The target, an ASCH domain-containing protein from Alphaproteobacteria: MAEKRIIHGWLLDPEAREKLLALCPPRYGQVIAEHVTYKPGPEGAPLPDATDCLVVGRTDDGEGVEALVVSISGSTDRPHGSTWHITWSLAEGRRAKESNAVIAALGWEAFAQPHAITLIPGWWKWIEGH

The starting design, an 85-residue minibinder: SRFRRRLEGMMREMGIRGEEEQEDFVMAMRALLIMARRRGSGIRELRDSPEKREEFYKMARRNMPRFLEDEEKFRRMFERFLRSQ

Predicted complex (target, then binder):
Amino acid sequence: MAEKRIIHGWLLDPEAREKLLALCPPRYGQVIAEHVTYKPGPEGAPLPDATDCLVVGRTDDGEGVEALVVSISGSTDRPHGSTWHITWSLAEGRRAKESNAVIAALGWEAFAQPHAITLIPGWWKWIEGH
Amino acid sequence: SRFRRRLEGMMREMGIRGEEEQEDFVMAMRALLIMARRRGSGIRELRDSPEKREEFYKMARRNMPRFLEDEEKFRRMFERFLRSQ
Repeated sequence: MAEKRIIHGWLLDPEAREKLLALCPPRYGQVIAEHVTYKPGPEGAPLPDATDCLVVGRTDDGEGVEALVVSISGSTDRPHGSTWHITWSLAEGRRAKESNAVIAALGWEAFAQPHAITLIPGWWKWIEGH
Repeated sequence: SRFRRRLEGMMREMGIRGEEEQEDFVMAMRALLIMARRRGSGIRELRDSPEKREEFYKMARRNMPRFLEDEEKFRRMFERFLRSQ
């Protein structure tokens, strides 16, 4: 069952990443801070237009899953359901895919000031690990 | 993981057998139990209070509806889970 998948989305621009890490210090030991996931799909599949990309809040389950919530083109809602986000940091034994359930169940806290970010369209390979 | 192991009995009783389906169930349950605890309903409060369990079921219907298609069974298995903790 170790399938290779191509995941579409946006990579967090390296300069934006550096600034965000300083503004929003990761709370857990495994720093991720890499991308906003759209969905699996074939290489070259289109992405929705992405303007006015903002980090608008943060969720943290207090037990090892931290994510920043993102607004793309004025909405935090992904077109196929769930919430745009950047998995920010994880404790050992937690996985980035848990961020969706954490946001859905616990919600998120809005920042007083949203932070503009640069997201770069892209794709990456993901291999399901244990 | 230790948390997943705590839910294996419940998943078995509910017929949740697929690896991806089990992962989805475990992730959703973990998030909901954490949220309930933040609202003052830890395992003990959920075990002891029908009112707190009803709040939990409301959240479960919203967040994991596919696992509550047989809600009577979900409720029985959740109560059993709570007693085993």

The site centred on a target helix carrying Lys97 and Glu98, followed by nonpolar Ala101, Val102, Ala104, Ala105 and Leu106. Nearby lay the target's basic Arg94 and Arg95 and acidic Asp60, Asp61 and Glu63. The binder met this surface mainly through helix 2, supported by helix 4.

Nothing here was measured; all structures and outcomes were computed. Each candidate was made from, and compared with, the best design up to that point, called the parent sequence.

The R30Y change seemed to hurt predicted binding badly. Binder Arg30, in helix 2, had rested against target Arg94 despite their shared positive charge. Tyrosine removed that repulsion, but the candidate could not be placed reliably on the target, so its contacts offered no explanation.

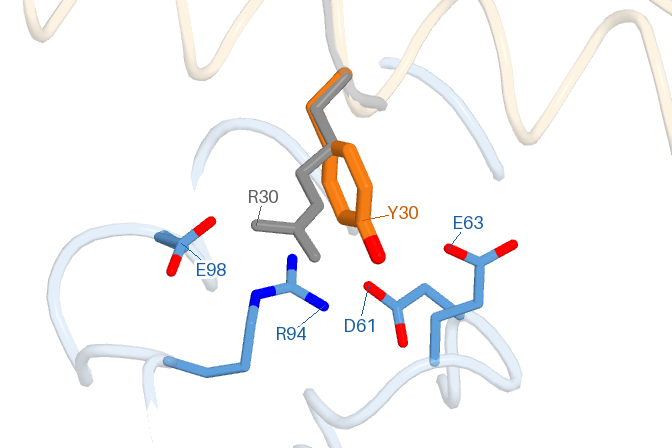
R30Y laid onto the parent's pose near target Asp61, Glu63, Arg94 and Glu98, with the old side chain gray, the new one orange and target residues blue. Throughout, dashed lines are the polar contacts of just the one model drawn; the discussion ignores those that don't recur across predictions.

Under N63F, modelled affinity moved sharply downward. Binder Asn63, in helix 4, had touched target Ala104, and phenylalanine left the binding arrangement uncertain. Its ring may have been too bulky so close to the target helix.

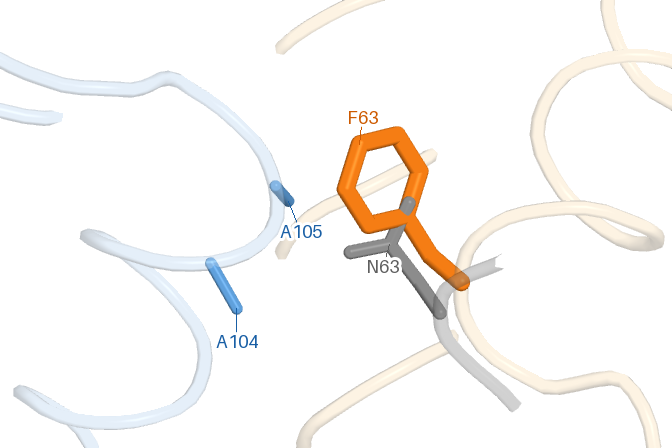
N63F beside target Ala104 and Ala105.

The R38V candidate showed much poorer predicted binding. Binder Arg38 had reached from helix 2 to hydrogen-bond with the backbone of target Asp60 and Asp61, while lying against Asp61 and Leu106. No dependable complex emerged, plausibly because valine's short side chain cannot donate hydrogen bonds.

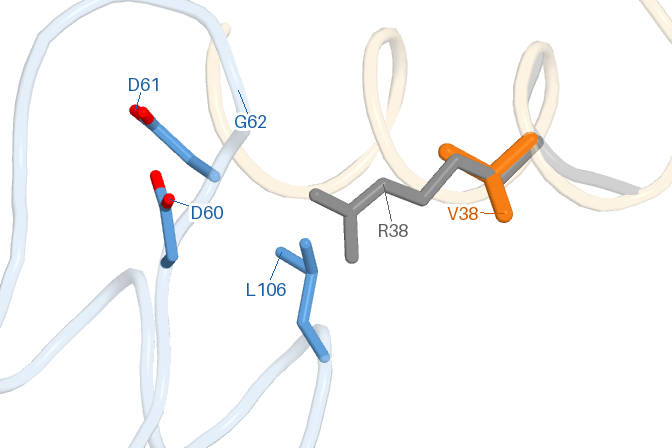
R38V laid onto the parent's pose near target Asp60, Asp61 and Leu106.

The computed effect of A31V on binding was a large reduction. Binder Ala31 had sat against target Ala101, and the valine candidate found no convincing placement. Facing alanines let helices approach closely, which probably left little room for branching.

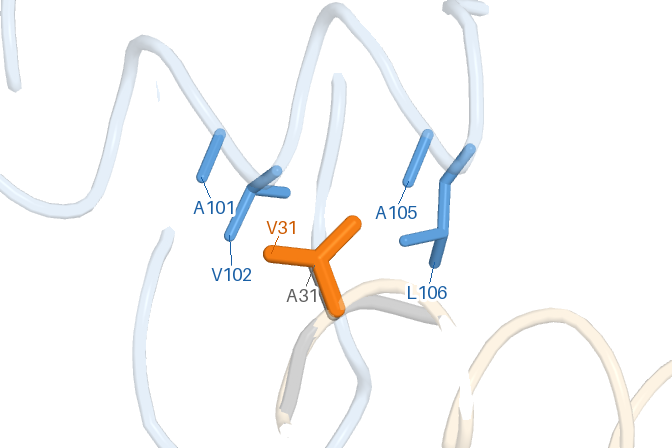
A31V laid onto the parent's pose near target Ala101, Val102 and Ala105.

Together, I34V and R37M seemed to hurt predicted binding severely. Binder Ile34 had leaned on target Asp61 and Glu63, and binder Arg37 had formed a salt bridge with Glu63. The new complex was uncertain, and either the shorter side chain or the lost charge could have been responsible.

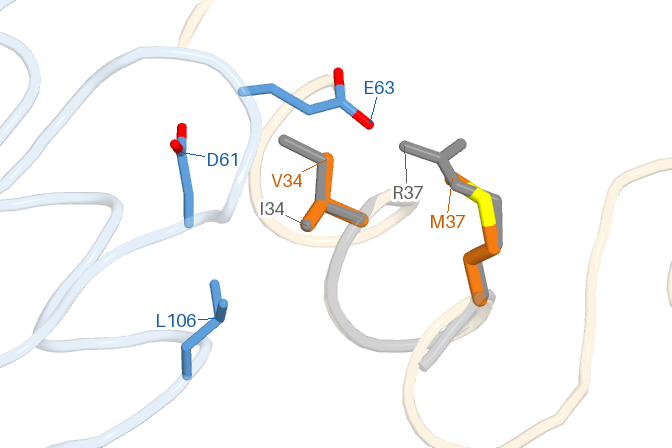
I34V and R37M laid onto the parent's pose near target Asp61, Glu63 and Leu106.

Under M27I, predicted affinity moved sharply upward, and this candidate became the parent sequence. Like methionine, binder Ile27 lay against target Lys97 and Glu98, whose side chains have nonpolar stems. Elsewhere, binder Glu20 gained a salt bridge with target Arg5, and binder Met35 reached target Ala105. The stiffer isoleucine may have seated helix 2 better.

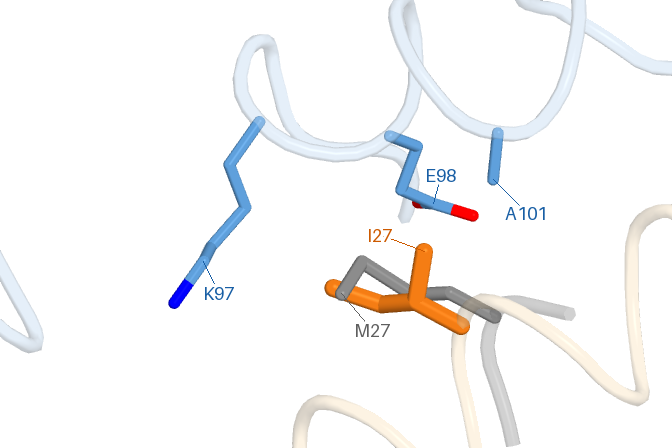
M27I beside target Lys97, Glu98 and Ala101.

The candidate with E20D and E23Y showed far poorer modelled binding. Binder Asp20 lost the salt bridge with target Arg5 yet remained near the like-charged target Glu128. Binder Tyr23 touched target Arg95 and Lys97 but lacked glutamate's charge pairing with Arg95. Either loss could have mattered, and a new bridge from binder Arg30 to target Glu63 did not compensate.

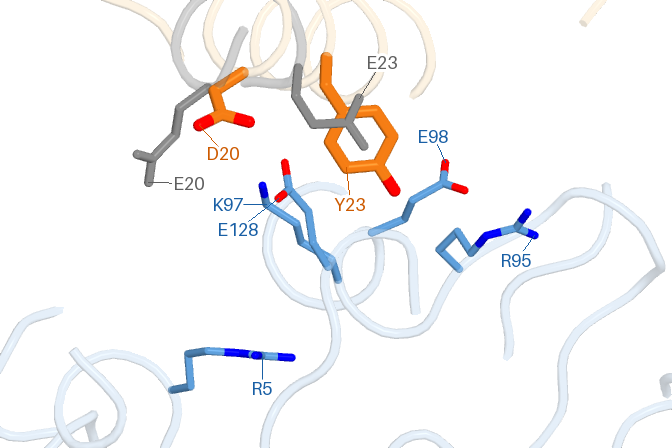
E20D and E23Y among target Arg5, Arg95, Lys97 and Glu128.

The predicted effect of E23D with N63T was an improvement in binding, and both replacements entered the parent sequence. Binder Asp23 formed salt bridges with target Arg95 and Lys97, where the parent's glutamate had bridged only to Arg95. Binder Thr63 kept the contact with target Ala104, and binder Met59 gained one with target Ala105. This comparison alone could not divide the credit.

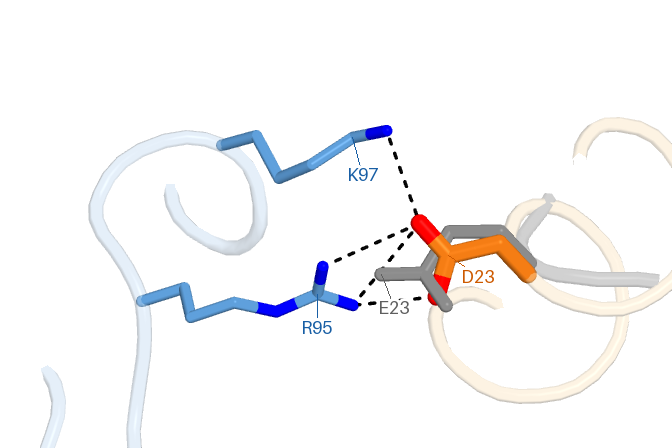
E23D beside target Arg95 and Lys97.

The D23Q change seemed to hurt predicted binding greatly. Binder Gln23 offered a hydrogen bond to target Lys97 in place of the salt bridges with Arg95 and Lys97. Polarity alone was apparently a poor substitute for negative charge at this basic patch.

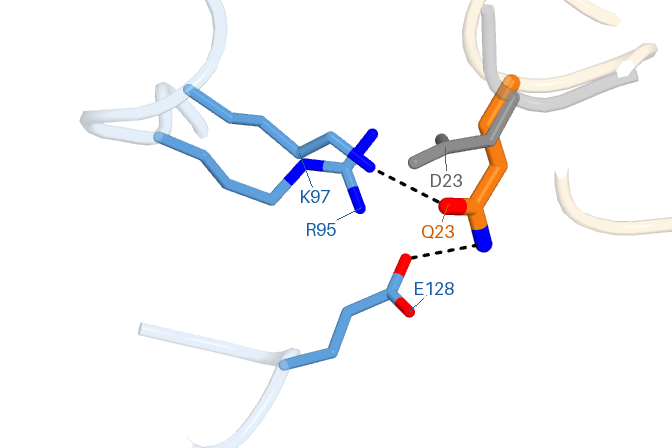
D23Q beside target Arg95, Lys97 and Glu128.

Under L32A, computed affinity moved downward. Binder Leu32 had rested on target Ala105, which alanine only grazed. Binder Met59 also lost contact with Ala105, although binder Thr63 gained it. The smaller side chain probably left this nonpolar spot less well covered.

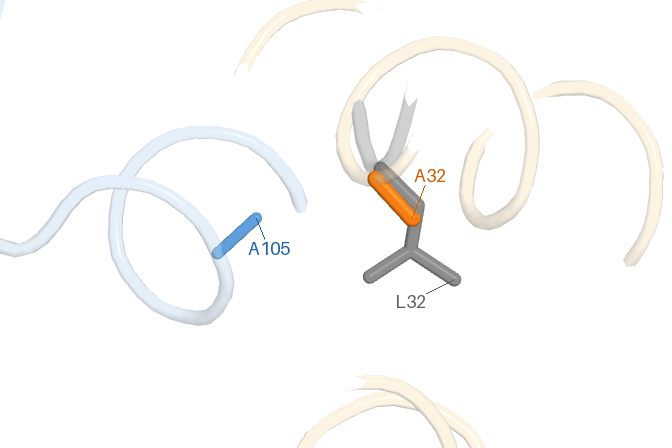
L32A beside target Ala105.

The candidate combining A31V and L32I showed much poorer predicted binding. Binder Val31 touched target Ala105 as well as Ala101 and Val102, but binder Ile32 made no lasting contact. Binder Arg38, Met59 and Thr63 lost their packing against target Leu106, Ala105 and Ala104, respectively. Valine may have wedged the helices apart, consistent with A31V alone, though isoleucine could also have contributed.

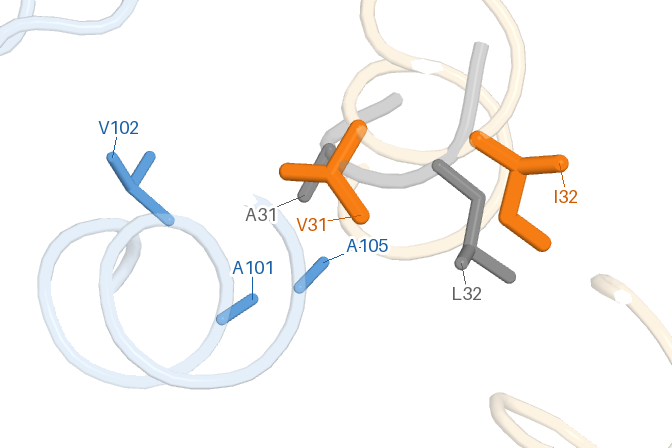
A31V and L32I beside target Ala101, Val102 and Ala105.

The effect of S1Q on modelled binding was roughly neutral, and the parent sequence stayed. Neither serine nor glutamine, in the loop at the binder's amino terminus, engaged the target consistently.

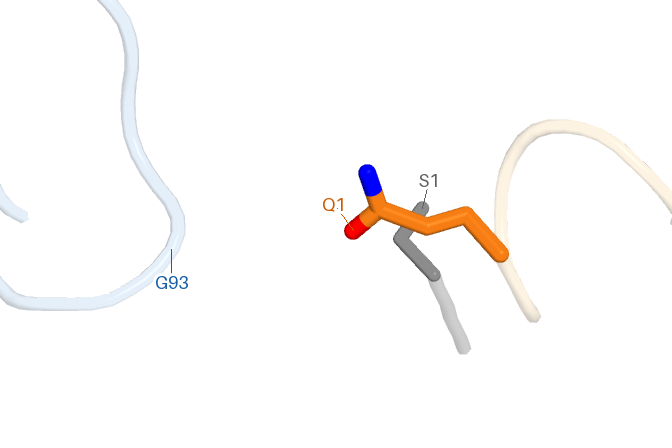
S1Q shown with target Gly93.

Together, D23L and R37Y seemed to hurt predicted binding badly. They removed the binder charges that had paired with target Arg95 and Lys97 on one side and target Glu63 on the other. No trustworthy arrangement emerged, probably reflecting the loss of one or both anchors.

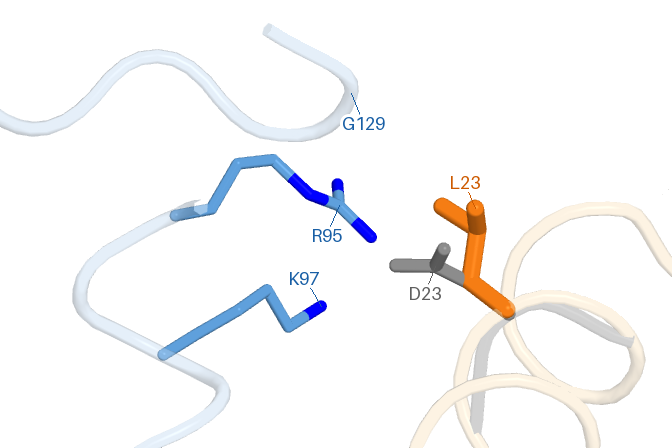
D23L laid onto the parent's pose near target Arg95 and Lys97.

Under I27Q, expected affinity fell steeply. Binder Ile27 had nestled against target Lys97 and Glu98, whereas the glutamine candidate had no well-defined placement. Despite its charged neighbours, this position appeared to need a nonpolar surface.

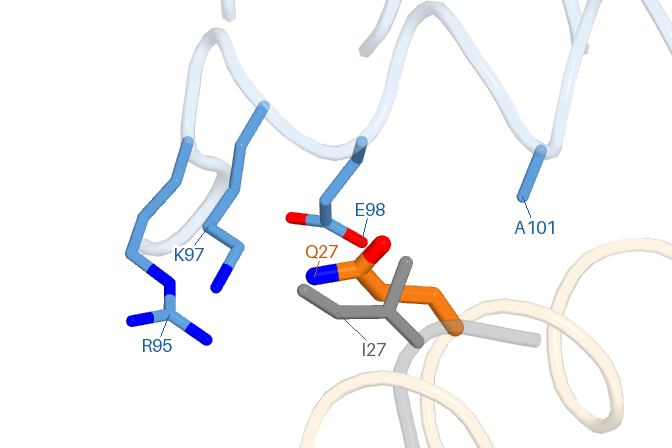
I27Q beside target Lys97, Glu98 and Ala101.

The M35A candidate showed better predicted binding and became the parent sequence. Binder Ala35 still touched target Ala105 and Leu106, while binder Arg62 and Thr63 gained hydrogen bonds to the Ala105 backbone. Binder Arg38 gained packing against target Asp61 but let go of Asp60 and Leu106, and binder Met59 left target Ala105. Removing bulk from helix 2 may have let helix 4 settle against the target backbone.

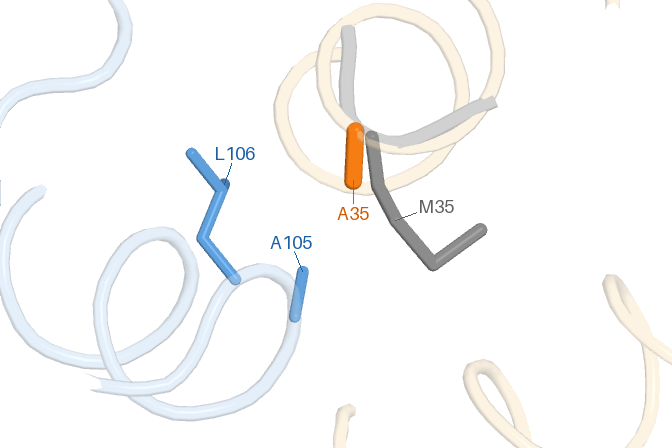
M35A beside target Ala105 and Leu106.

The computed effect of I34L on binding was about neutral, so the parent sequence kept isoleucine. Binder Leu34 met the same target residues, Asp61 and Glu63, suggesting that either shape fitted. Binder Arg38 recovered its contacts with target Asp60 and Leu106 without evident benefit.

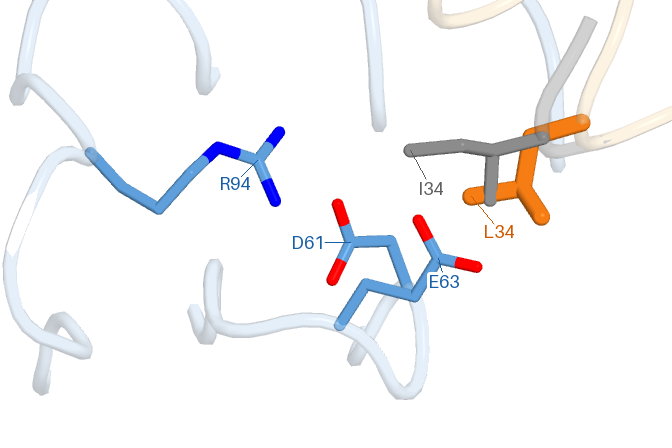
I34L beside target Asp61, Glu63 and Arg94.

Combining I27E and R30Y seemed to hurt predicted binding severely. Binder Ile27 had contacted target Lys97 and Glu98, and binder Arg30 target Arg94, but the candidate could not be positioned with any certainty. Glutamate may have been repelled by target Glu98, although R30Y had already been damaging alone.

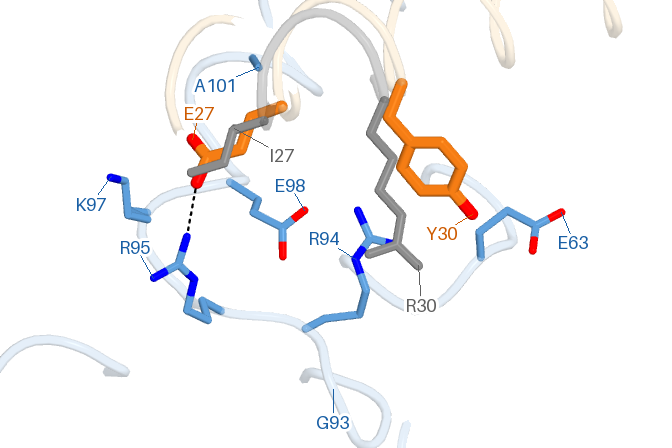
I27E and R30Y among target Arg94, Lys97 and Glu98.

Under T63N, modelled affinity hardly moved, and the parent sequence kept threonine. Binder Thr63 had touched target Ala101 and Ala104 and hydrogen-bonded to the Ala105 backbone; asparagine touched Ala104 and bonded to that residue's backbone instead. Other contacts shifted at no net cost, including loss of the bridge from binder Asp24 to target Lys97. This reversal suggested that E23D had supplied the earlier joint gain, though the background now included M35A.

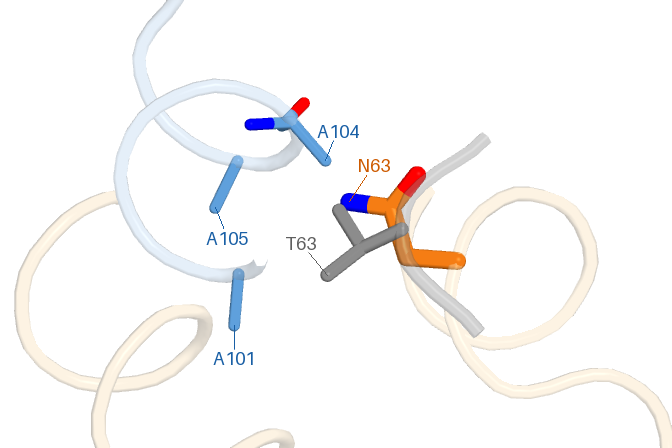
T63N beside target Ala101, Ala104 and Ala105.

The best design overall carried E23D, M27I, M35A and N63T, had a confidently modelled interface, and was predicted to bind far better than the start: SRFRRRLEGMMREMGIRGEEEQDDFVIAMRALLIAARRRGSGIRELRDSPEKREEFYKMARRTMPRFLEDEEKFRRMFERFLRSQ

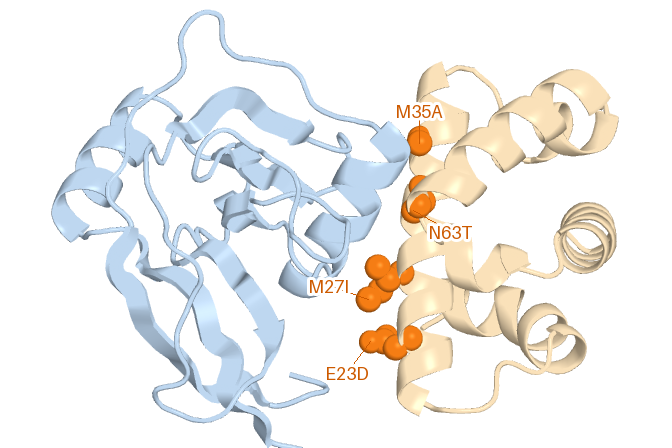
The whole final complex, with the target pale blue, the binder pale orange and side chains that differ from the start as orange spheres.

Against this target, the predictions favored a binder helix 2 with a close-fitting nonpolar middle and charged flanks. The middle did best with isoleucine at 27, alanine at 31 and 35, leucine at 32, and isoleucine or leucine at 34. On one flank, binder Asp23 paired with target Arg95 and Lys97, and binder Glu20 with target Arg5. On the other, binder Arg37 and Arg38 engaged the target's acidic loop. Arginine was also preferred to tyrosine at binder position 30, and helix 4 was suited by a small polar residue at 63 that could reach the target backbone.

The predictions disfavored removing the binder's charge at 23 or 38, making 27 polar, enlarging 31, trimming 32, and placing an aromatic ring at 30 or 63.